Mutating an antibody Fv against a bacterial glutaredoxin

A tyrosine, set between a proline and a cysteine in the Cys-Pro-Tyr-Cys motif, is the most distinctive residue of this site on glutaredoxin from Pseudomonadota. The binder is an antibody Fv, with VH and VL each numbered sequentially rather than by an antibody scheme. All structures and binding effects described here are computed predictions, and none has been measured.

Target sequence: MTNVIMYKTPICPYCTKAKGLLQRKGITNITEIDISTSDALREEMLTRSGGRKTVPQIFIGSTHVGGCDDLYELDRQGGLDKLLEGLSSNALK

Starting design: VH: QITLKESGPTLVKPTQTLTLTCTVSGFSLTDYHVNWIRQPPGKALEWLGVIAIDGETYYNAAFMSRLTITKDNSKNQVVLTMNNMDPVDTATYYCARMMMPGESAGMDYWGQGTLVTVSS VL: DIQMTQSPSSLSASVGDRVTITCKASQDVSYYVAWYQQKPGKAPKLLIYDADTRLTGVPDRFSGSGYGTDFTFTISSLQPEDIATYFCQQLFSSSLTFGQGTKLEIK

Predicted structure:
């Protein structure tokens, strides 16, 4: 699956934790965008997240999930599995 | 009670390999990154590297050819190995936990430090 | 590597004084800066993380500010127990670089 995007910095505990949850859900191809390599990438994250300055910022398809805590809360509520099912139905992307 | 404790103190001869063990208590190595830092006498702190929750490592480029960090989650141990020691490597060595509140964090708990002396 | 340059290297101040230490990053590090206090013979203690957030239990007289490349650490009213060396650190890149330290003495 290629439609899961995570903005990150290289050494980011919450980024590692979020990646772990996604991997346990079977997501093997996360597009990781390291904002430390370019001011343009940090600005991209700010624009796409509606002004969020923190990492991680996680996008699944067109949905902005938010950060690590948001991802775990979504999973606790059962919404993460549903969102990822939508991604599977679009598996040709 | 969160604690980190470095093994030692250690005397090492030039060219030998340093091995230090950081034993942690009060938290799991599956939940926190652990860093190694050193401080030569009277000088600044120098970050050596980190081992992440998932076992991935990042190293200071100045040391990465000589430096290996490993861990055993079940033994609560993080191990620093540094090859080809030189007298300029004489320092106090610390292990430190990366905090989780916030997104980037600092190092909220440190070991007491261990003196490593490199001399003939 | 991103260099963190602290100023001054040392200073001497009186009890009750406002003390300011600066740290300049060689590249933009956003807010990913921490400040540490190290007393002689002891491990460093984290005071400030994310540039401006005090760790729980740190007295209100300690503060931090900044974004990008220019960061400031302030002690609003210096106390005798604040004798220490202070370090900044960037946590933005793949190498978590410390500043060279600022040694603070009380007159």
């Amino acid at each position: 699956m290629t439609n899961v995007i995570m903005y990150k910095t290289p050494i980011c505990p919450y980024c590692t934790k979020a990646k772990g949850l996604l991997q346990r859900k079977g997501i093997t191809n996360i597009t990781e965008i390291d904002i430390s390599t370019s001011d343009a990438l940090r600005e991209e994250m700010l624009t796409r997240s509606g002004g969020r300055k923190t990492v991680p910022q996680i996008f699944i398809g067109s949905t902005h999930v938010g950060g690590c805590d948001d991802l775990y809360e979504l999973d606790r509520q059962g919404g993460l599995d549903k969102l990822l099912e939508g991604l599977s139905s679009n598996a040709l992307k | 009670q969160i604690t980190l404790k470095e093994s030692g103190p250690t005397l090492v001869k030039p060219t030998q390999t340093l091995t230090l063990t950081c034993t942690v208590s009060g938290f799991s190595l599956t939940d926190y990154h652990v860093n190694w830092i050193r401080q030569p006498p009277g000088k600044a702190l120098e970050w050596l590297g980190v081992i992440a929750i998932d076992g991935e490592t990042y190293y200071n480029a100045a040391f990465m050819s000589r430096l290996t960090i490993t861990k055993d989650n079940s033994k609560n141990q993080v191990v620093l190995t540094m090859n080809n020691m030189d007298p300029v490597d004489t320092a106090t060595y610390y292990c430190a936990r990366m905090m989780m509140p916030g997104e980037s964090a600092g190092m909220d708990y440190w070991g007491q430090g261990t003196l490593v002396t490199v001399s003939s | 590597d991103i260099q963190m340059t602290q100023s001054p290297s040392s200073l001497s101040a009186s009890v009750g004084d406002r003390v300011t230490i600066t740290c300049k990053a060689s590249q933009d590090v956003s807010y990913y800066v921490a400040w540490y206090q190290q007393k002689p013979g002891k491990a460093p203690k984290l005071l400030i993380y994310d540039a401006d957030t005090r760790l729980t239990g740190v007295p209100d007289r300690f503060s931090g500010s900044g974004y990008g490349t220019d960061f400031t650490f302030t002690i609003s009213s210096l106390q005798p127990e604040d004798i220490a060396t202070y370090f900044c650190q960037q946590l933005f890149s793949s190498s978590l670089t410390f500043g060279q330290g600022t040694k603070l003495e009380i007159k």

In the starting design, VH Trp47, VH Val50, VH Tyr58 and VL Leu96 surround target Ile11, while CDR-H1 and CDR-H3 cover target Pro13.

The first trial, VH Ser104Gly, gives a large predicted loss. This CDR-H3 serine has no steady contact with the target, yet with glycine the Fv can no longer be placed reliably. The contacts do not explain this, though glycine may make the loop too flexible.

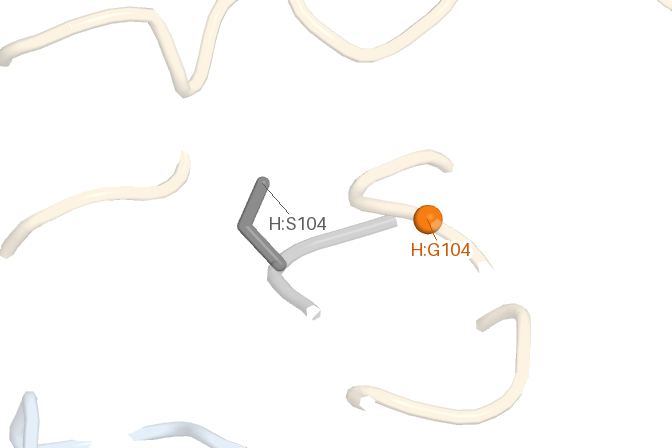
VH Ser104Gly is overlaid on the earlier pose, with the old side chain gray and the new residue orange; target residues, blue in other close-ups, are too distant to be drawn. Here and below, any dashes link polar atoms that lie close in one sampled model; a bond that most other predictions lack is treated as absent in the text.

With VH Met98Glu, computed binding goes down sharply. The CDR-H3 methionine rests against target Pro13, whereas the glutamate variant has no dependable binding geometry. Burying a charge against a nonpolar proline ring is probably costly.

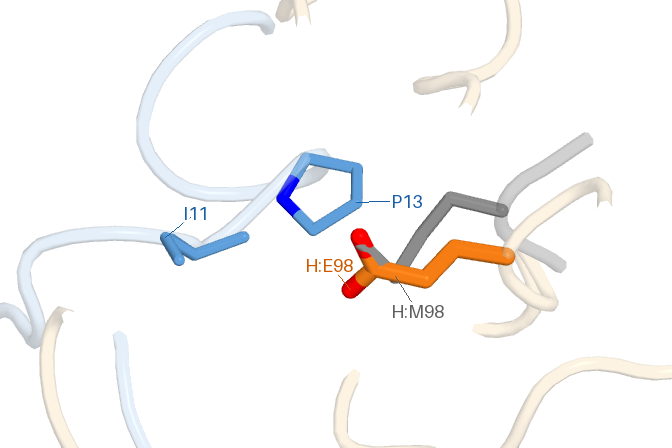
VH Met98Glu is shown with target Ile11 and Pro13.

VL Ser94Trp scores far below the starting design. The small CDR-L3 serine fits against target Pro10, and with tryptophan the modelled complex becomes uncertain. There may simply be no room for an indole here.

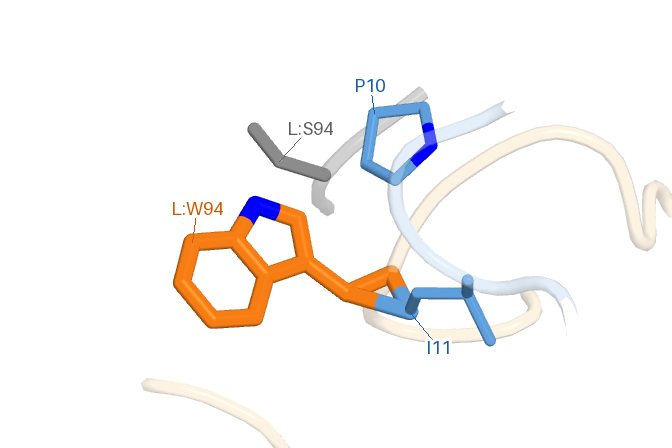
VL Ser94Trp is shown with target Pro10 and Ile11.

VH Gly102Met is expected to reduce affinity. The glycine, in CDR-H3, only grazes target Tyr14, and the methionine variant settles into no clear orientation. The loop may need either the small size or the backbone freedom of glycine.

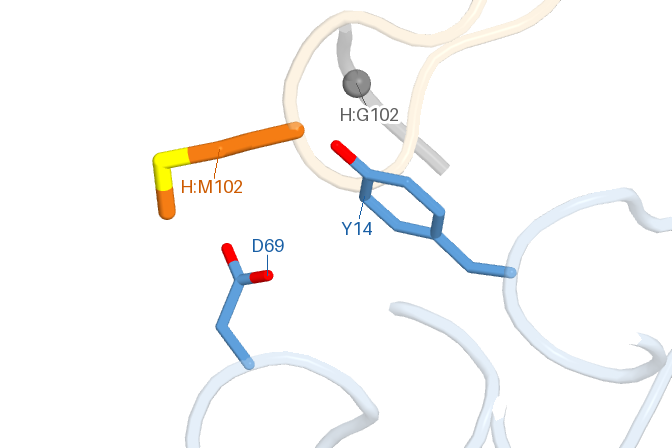
VH Gly102Met is overlaid on the earlier pose beside target Tyr14 and Asp69.

VH His33Ala is predicted to be highly damaging. The CDR-H1 histidine lies across target Pro13 and Thr16, and without it no trustworthy complex emerges. A methyl group is probably too small to cover the surface that the ring does.

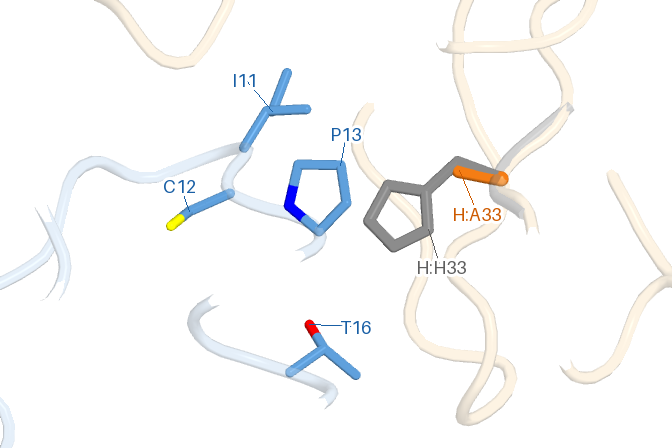
VH His33Ala is shown with target Ile11, Cys12, Pro13 and Thr16.

VL Tyr31Leu brings a predicted gain, and this variant becomes the best design so far. The CDR-L1 tyrosine contacts target Lys53 and Thr54 and hydrogen-bonds to that lysine's backbone; leucine keeps only the packing against the lysine. Elsewhere, VH Ile53 meets target Thr16, VH Met98 reaches target Ile11 and VH Glu103 hydrogen-bonds to target Thr54, while VL Tyr32 leaves target Thr9. The smaller side chain may let the whole Fv seat better, outweighing the lost hydrogen bond.

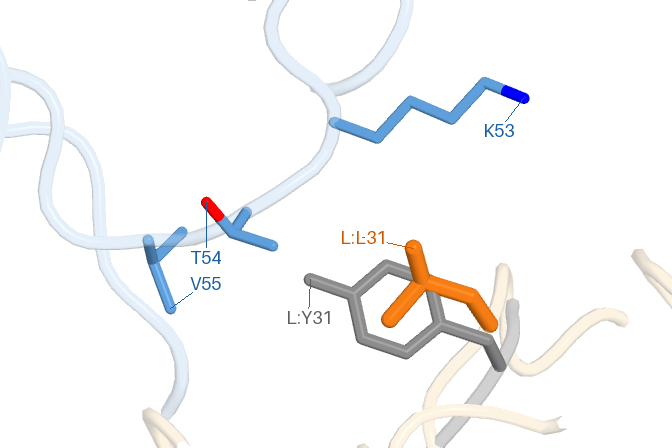
VL Tyr31Leu is shown with target Lys53, Thr54 and Val55.

On that background, VH Ile53Val gives a predicted loss. The CDR-H2 isoleucine leans on target Pro13 and Thr16, but valine, one carbon shorter, only brushes the threonine. VH Met98 also loses target Ile11. The extra reach of isoleucine appears to matter, and it stays.

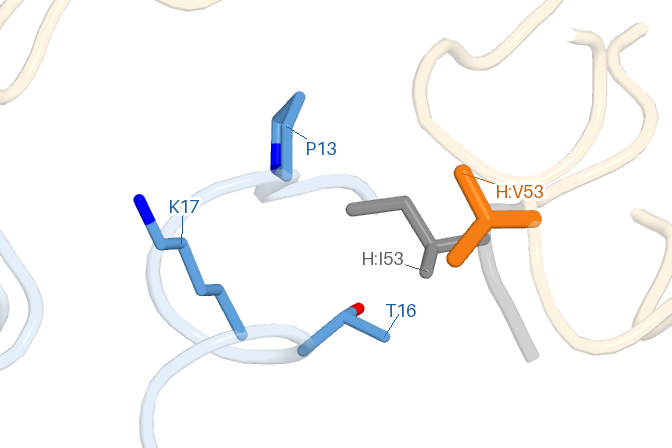
VH Ile53Val is shown with target Pro13, Thr16 and Lys17.

VL Phe92Gln scores far below the best design so far. The CDR-L3 phenylalanine spans target Thr9, Ile35 and Ser36, while glutamine leaves the placement of the Fv in doubt. A flexible polar amide is probably a poor substitute for a broad, flat ring.

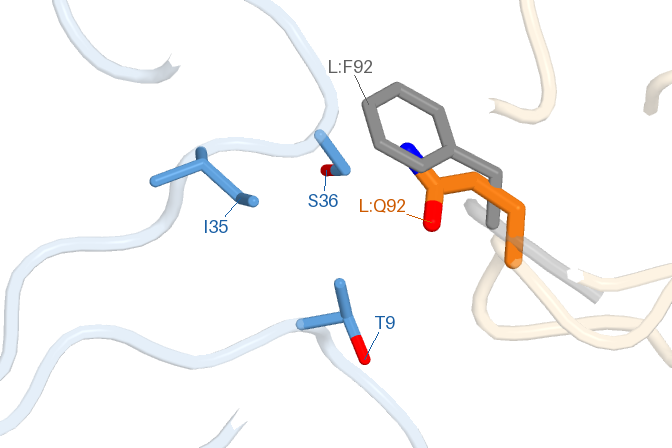
VL Phe92Gln is shown with target Thr9, Ile35 and Ser36.

At the same position, VL Phe92Ile is expected to reduce affinity. Of the ring's partners, isoleucine retains only target Ser36. VH Ile53 also loses target Thr16, and VH Met98 loses target Ile11. The loss is milder than with glutamine, suggesting that nonpolar character helps but cannot replace the ring's shape.

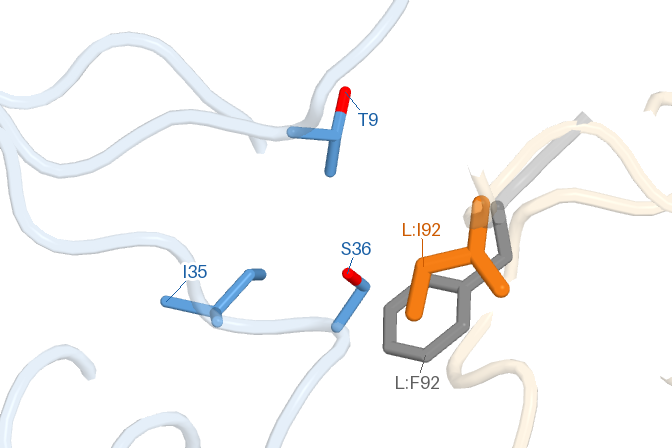
VL Phe92Ile is shown with target Thr9, Ile35 and Ser36.

With VH Ala105Ile, computed binding goes up, and the mutation is carried forward. The CDR-H3 alanine has no lasting target contact, whereas isoleucine lightly touches target Ile11, Cys12 and Pro13. The hydrogen bond from VH Glu103 to target Thr54 disappears. Isoleucine may fill a gap or brace the loop, though such faint contacts leave the reason uncertain.

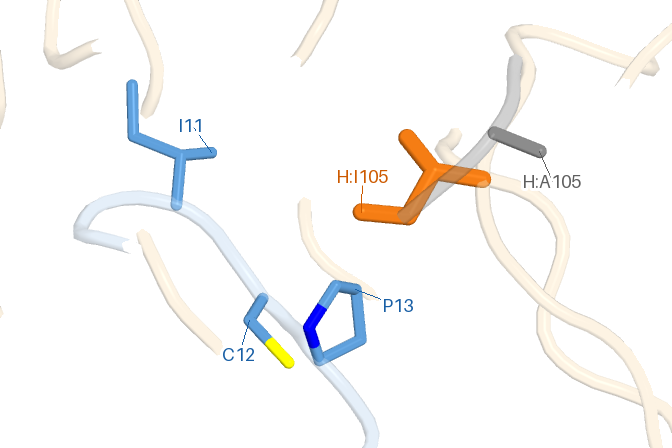
VH Ala105Ile is shown with target Ile11, Cys12 and Pro13.

VL Ser30Gln produces a large predicted loss against this updated design. The CDR-L1 serine skims target Arg42 and Lys53, and glutamine presses against the arginine. Closer contact does not explain a loss, but the longer side chain may crowd this edge of the interface.

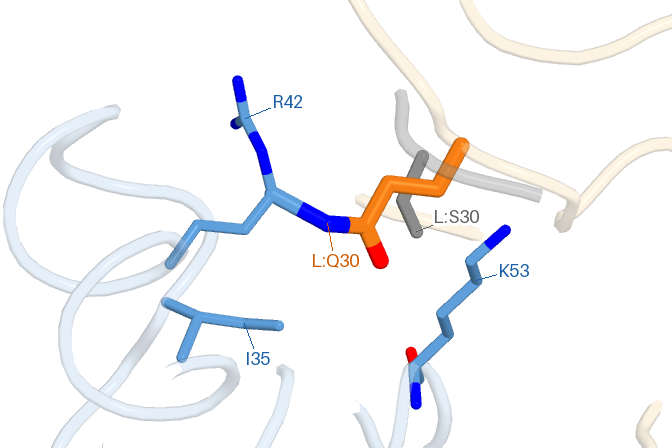
VL Ser30Gln is shown with target Ile35, Arg42 and Lys53.

VH Pro101Glu is predicted to be advantageous and joins the best design so far. The CDR-H3 proline hardly reaches target Tyr14, while glutamate hydrogen-bonds to it through the binder's backbone. VH Met98 gives up its contact with target Ile11. Replacing proline frees a backbone NH and relaxes the loop's geometry, so the gain may owe more to the main chain than to the charge.

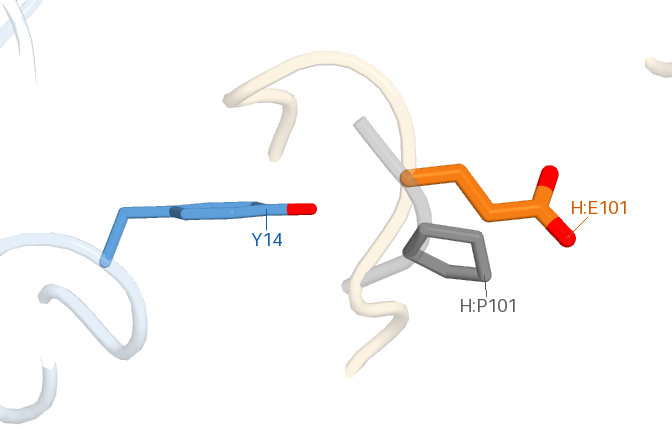
VH Pro101Glu is shown with target Tyr14.

VH Tyr58Trp scores level with the best design so far, so tyrosine stays. Either ring at this CDR-H2 position covers target Pro10 and Ile11, but tryptophan lacks the hydrogen bond to that proline's backbone. Aromatic packing may be the main contribution, or the larger ring may make up for the missing bond.

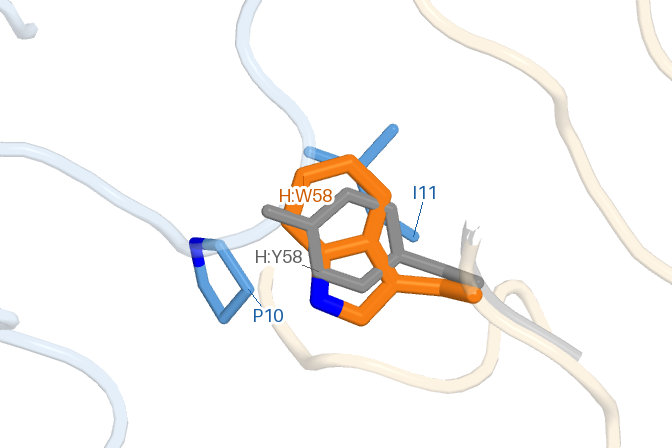
VH Tyr58Trp is shown with target Pro10 and Ile11.

VL Phe92Tyr is predicted to be tolerated, with no clear gain, and is not kept. Tyrosine preserves the packing against target Thr9, Ile35 and Ser36 and adds a hydrogen bond to that isoleucine's backbone. VL Asp28 gains packing against target Arg42, while VH Ile53 loses target Pro13. Together with the glutamine and isoleucine trials, this points to the aromatic ring as the important feature.

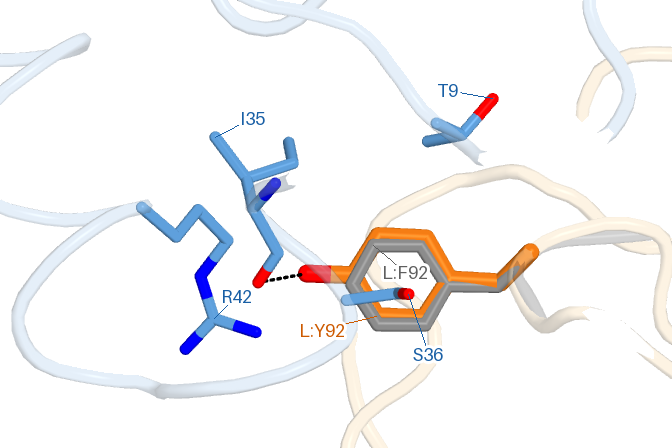
VL Phe92Tyr is shown with target Thr9, Ile35, Ser36 and Arg42.

VL Leu31Ile leaves computed binding about the same, and leucine is retained. In the best design so far, leucine contacts both target Lys53 and Thr54; isoleucine contacts only the lysine. A medium-sized aliphatic side chain seems sufficient, wherever it branches.

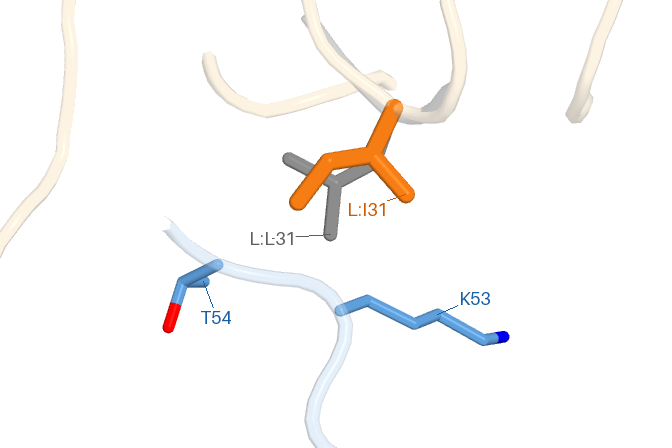
VL Leu31Ile is shown with target Lys53 and Thr54.

VH Met100Phe scores below the best design so far. The CDR-H3 methionine lies against target Pro13 and Tyr14. Phenylalanine keeps the packing and backbone hydrogen bond with the tyrosine but trades the proline for target Lys17, and VH Met98 regains target Ile11. A flexible methionine probably follows the contour of the proline better than a rigid ring can.

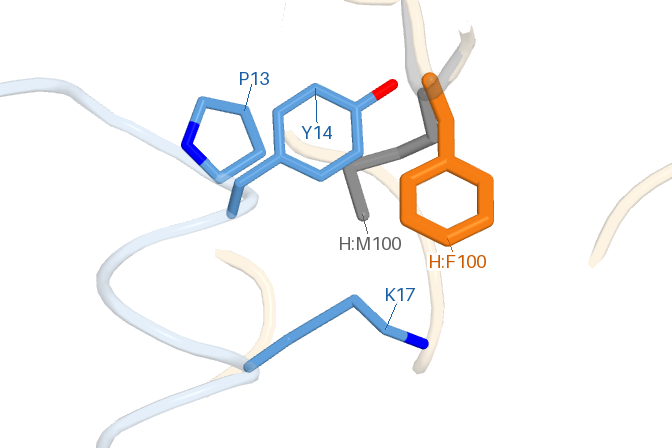
VH Met100Phe is shown with target Pro13, Tyr14 and Lys17.

The best design overall carries VL Tyr31Leu, VH Ala105Ile and VH Pro101Glu. It scores far above the starting design, and its interface is predicted with confidence.

Final design: VH: QITLKESGPTLVKPTQTLTLTCTVSGFSLTDYHVNWIRQPPGKALEWLGVIAIDGETYYNAAFMSRLTITKDNSKNQVVLTMNNMDPVDTATYYCARMMMEGESIGMDYWGQGTLVTVSS VL: DIQMTQSPSSLSASVGDRVTITCKASQDVSLYVAWYQQKPGKAPKLLIYDADTRLTGVPDRFSGSGYGTDFTFTISSLQPEDIATYFCQQLFSSSLTFGQGTKLEIK

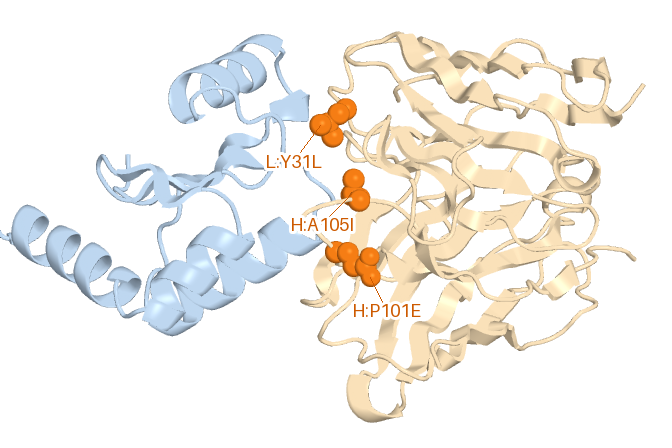
The whole final complex is shown with the target pale blue, the binder pale orange and the side chains that differ from the start as orange spheres.

The predictions favor a binder that closely wraps the target stretch from Pro10 to Tyr14. VH Trp47, VH Val50, VL Leu96 and a tyrosine or tryptophan at VH position 58 enclose target Ile11. Target Pro13 is best covered by the ring of VH His33, the full length of VH Ile53 and the flexible, nonpolar VH Met98 and Met100, with VH Ile105 nearby. Target Tyr14 takes hydrogen bonds from the CDR-H3 backbone, where glutamate is preferred to proline at VH position 101. On VL, the predictions favor an aromatic ring at position 92, against target Thr9, Ile35 and Ser36, and leucine or isoleucine at position 31, against target Lys53.

They disfavor a negative charge at VH position 98, shorter side chains at VH positions 33 and 53, phenylalanine at VH position 100 and glycine at VH position 104. They also favor leaving VL Ser30, VL Ser94 and VH Gly102 small, since the larger residue tried at each is expected to reduce affinity.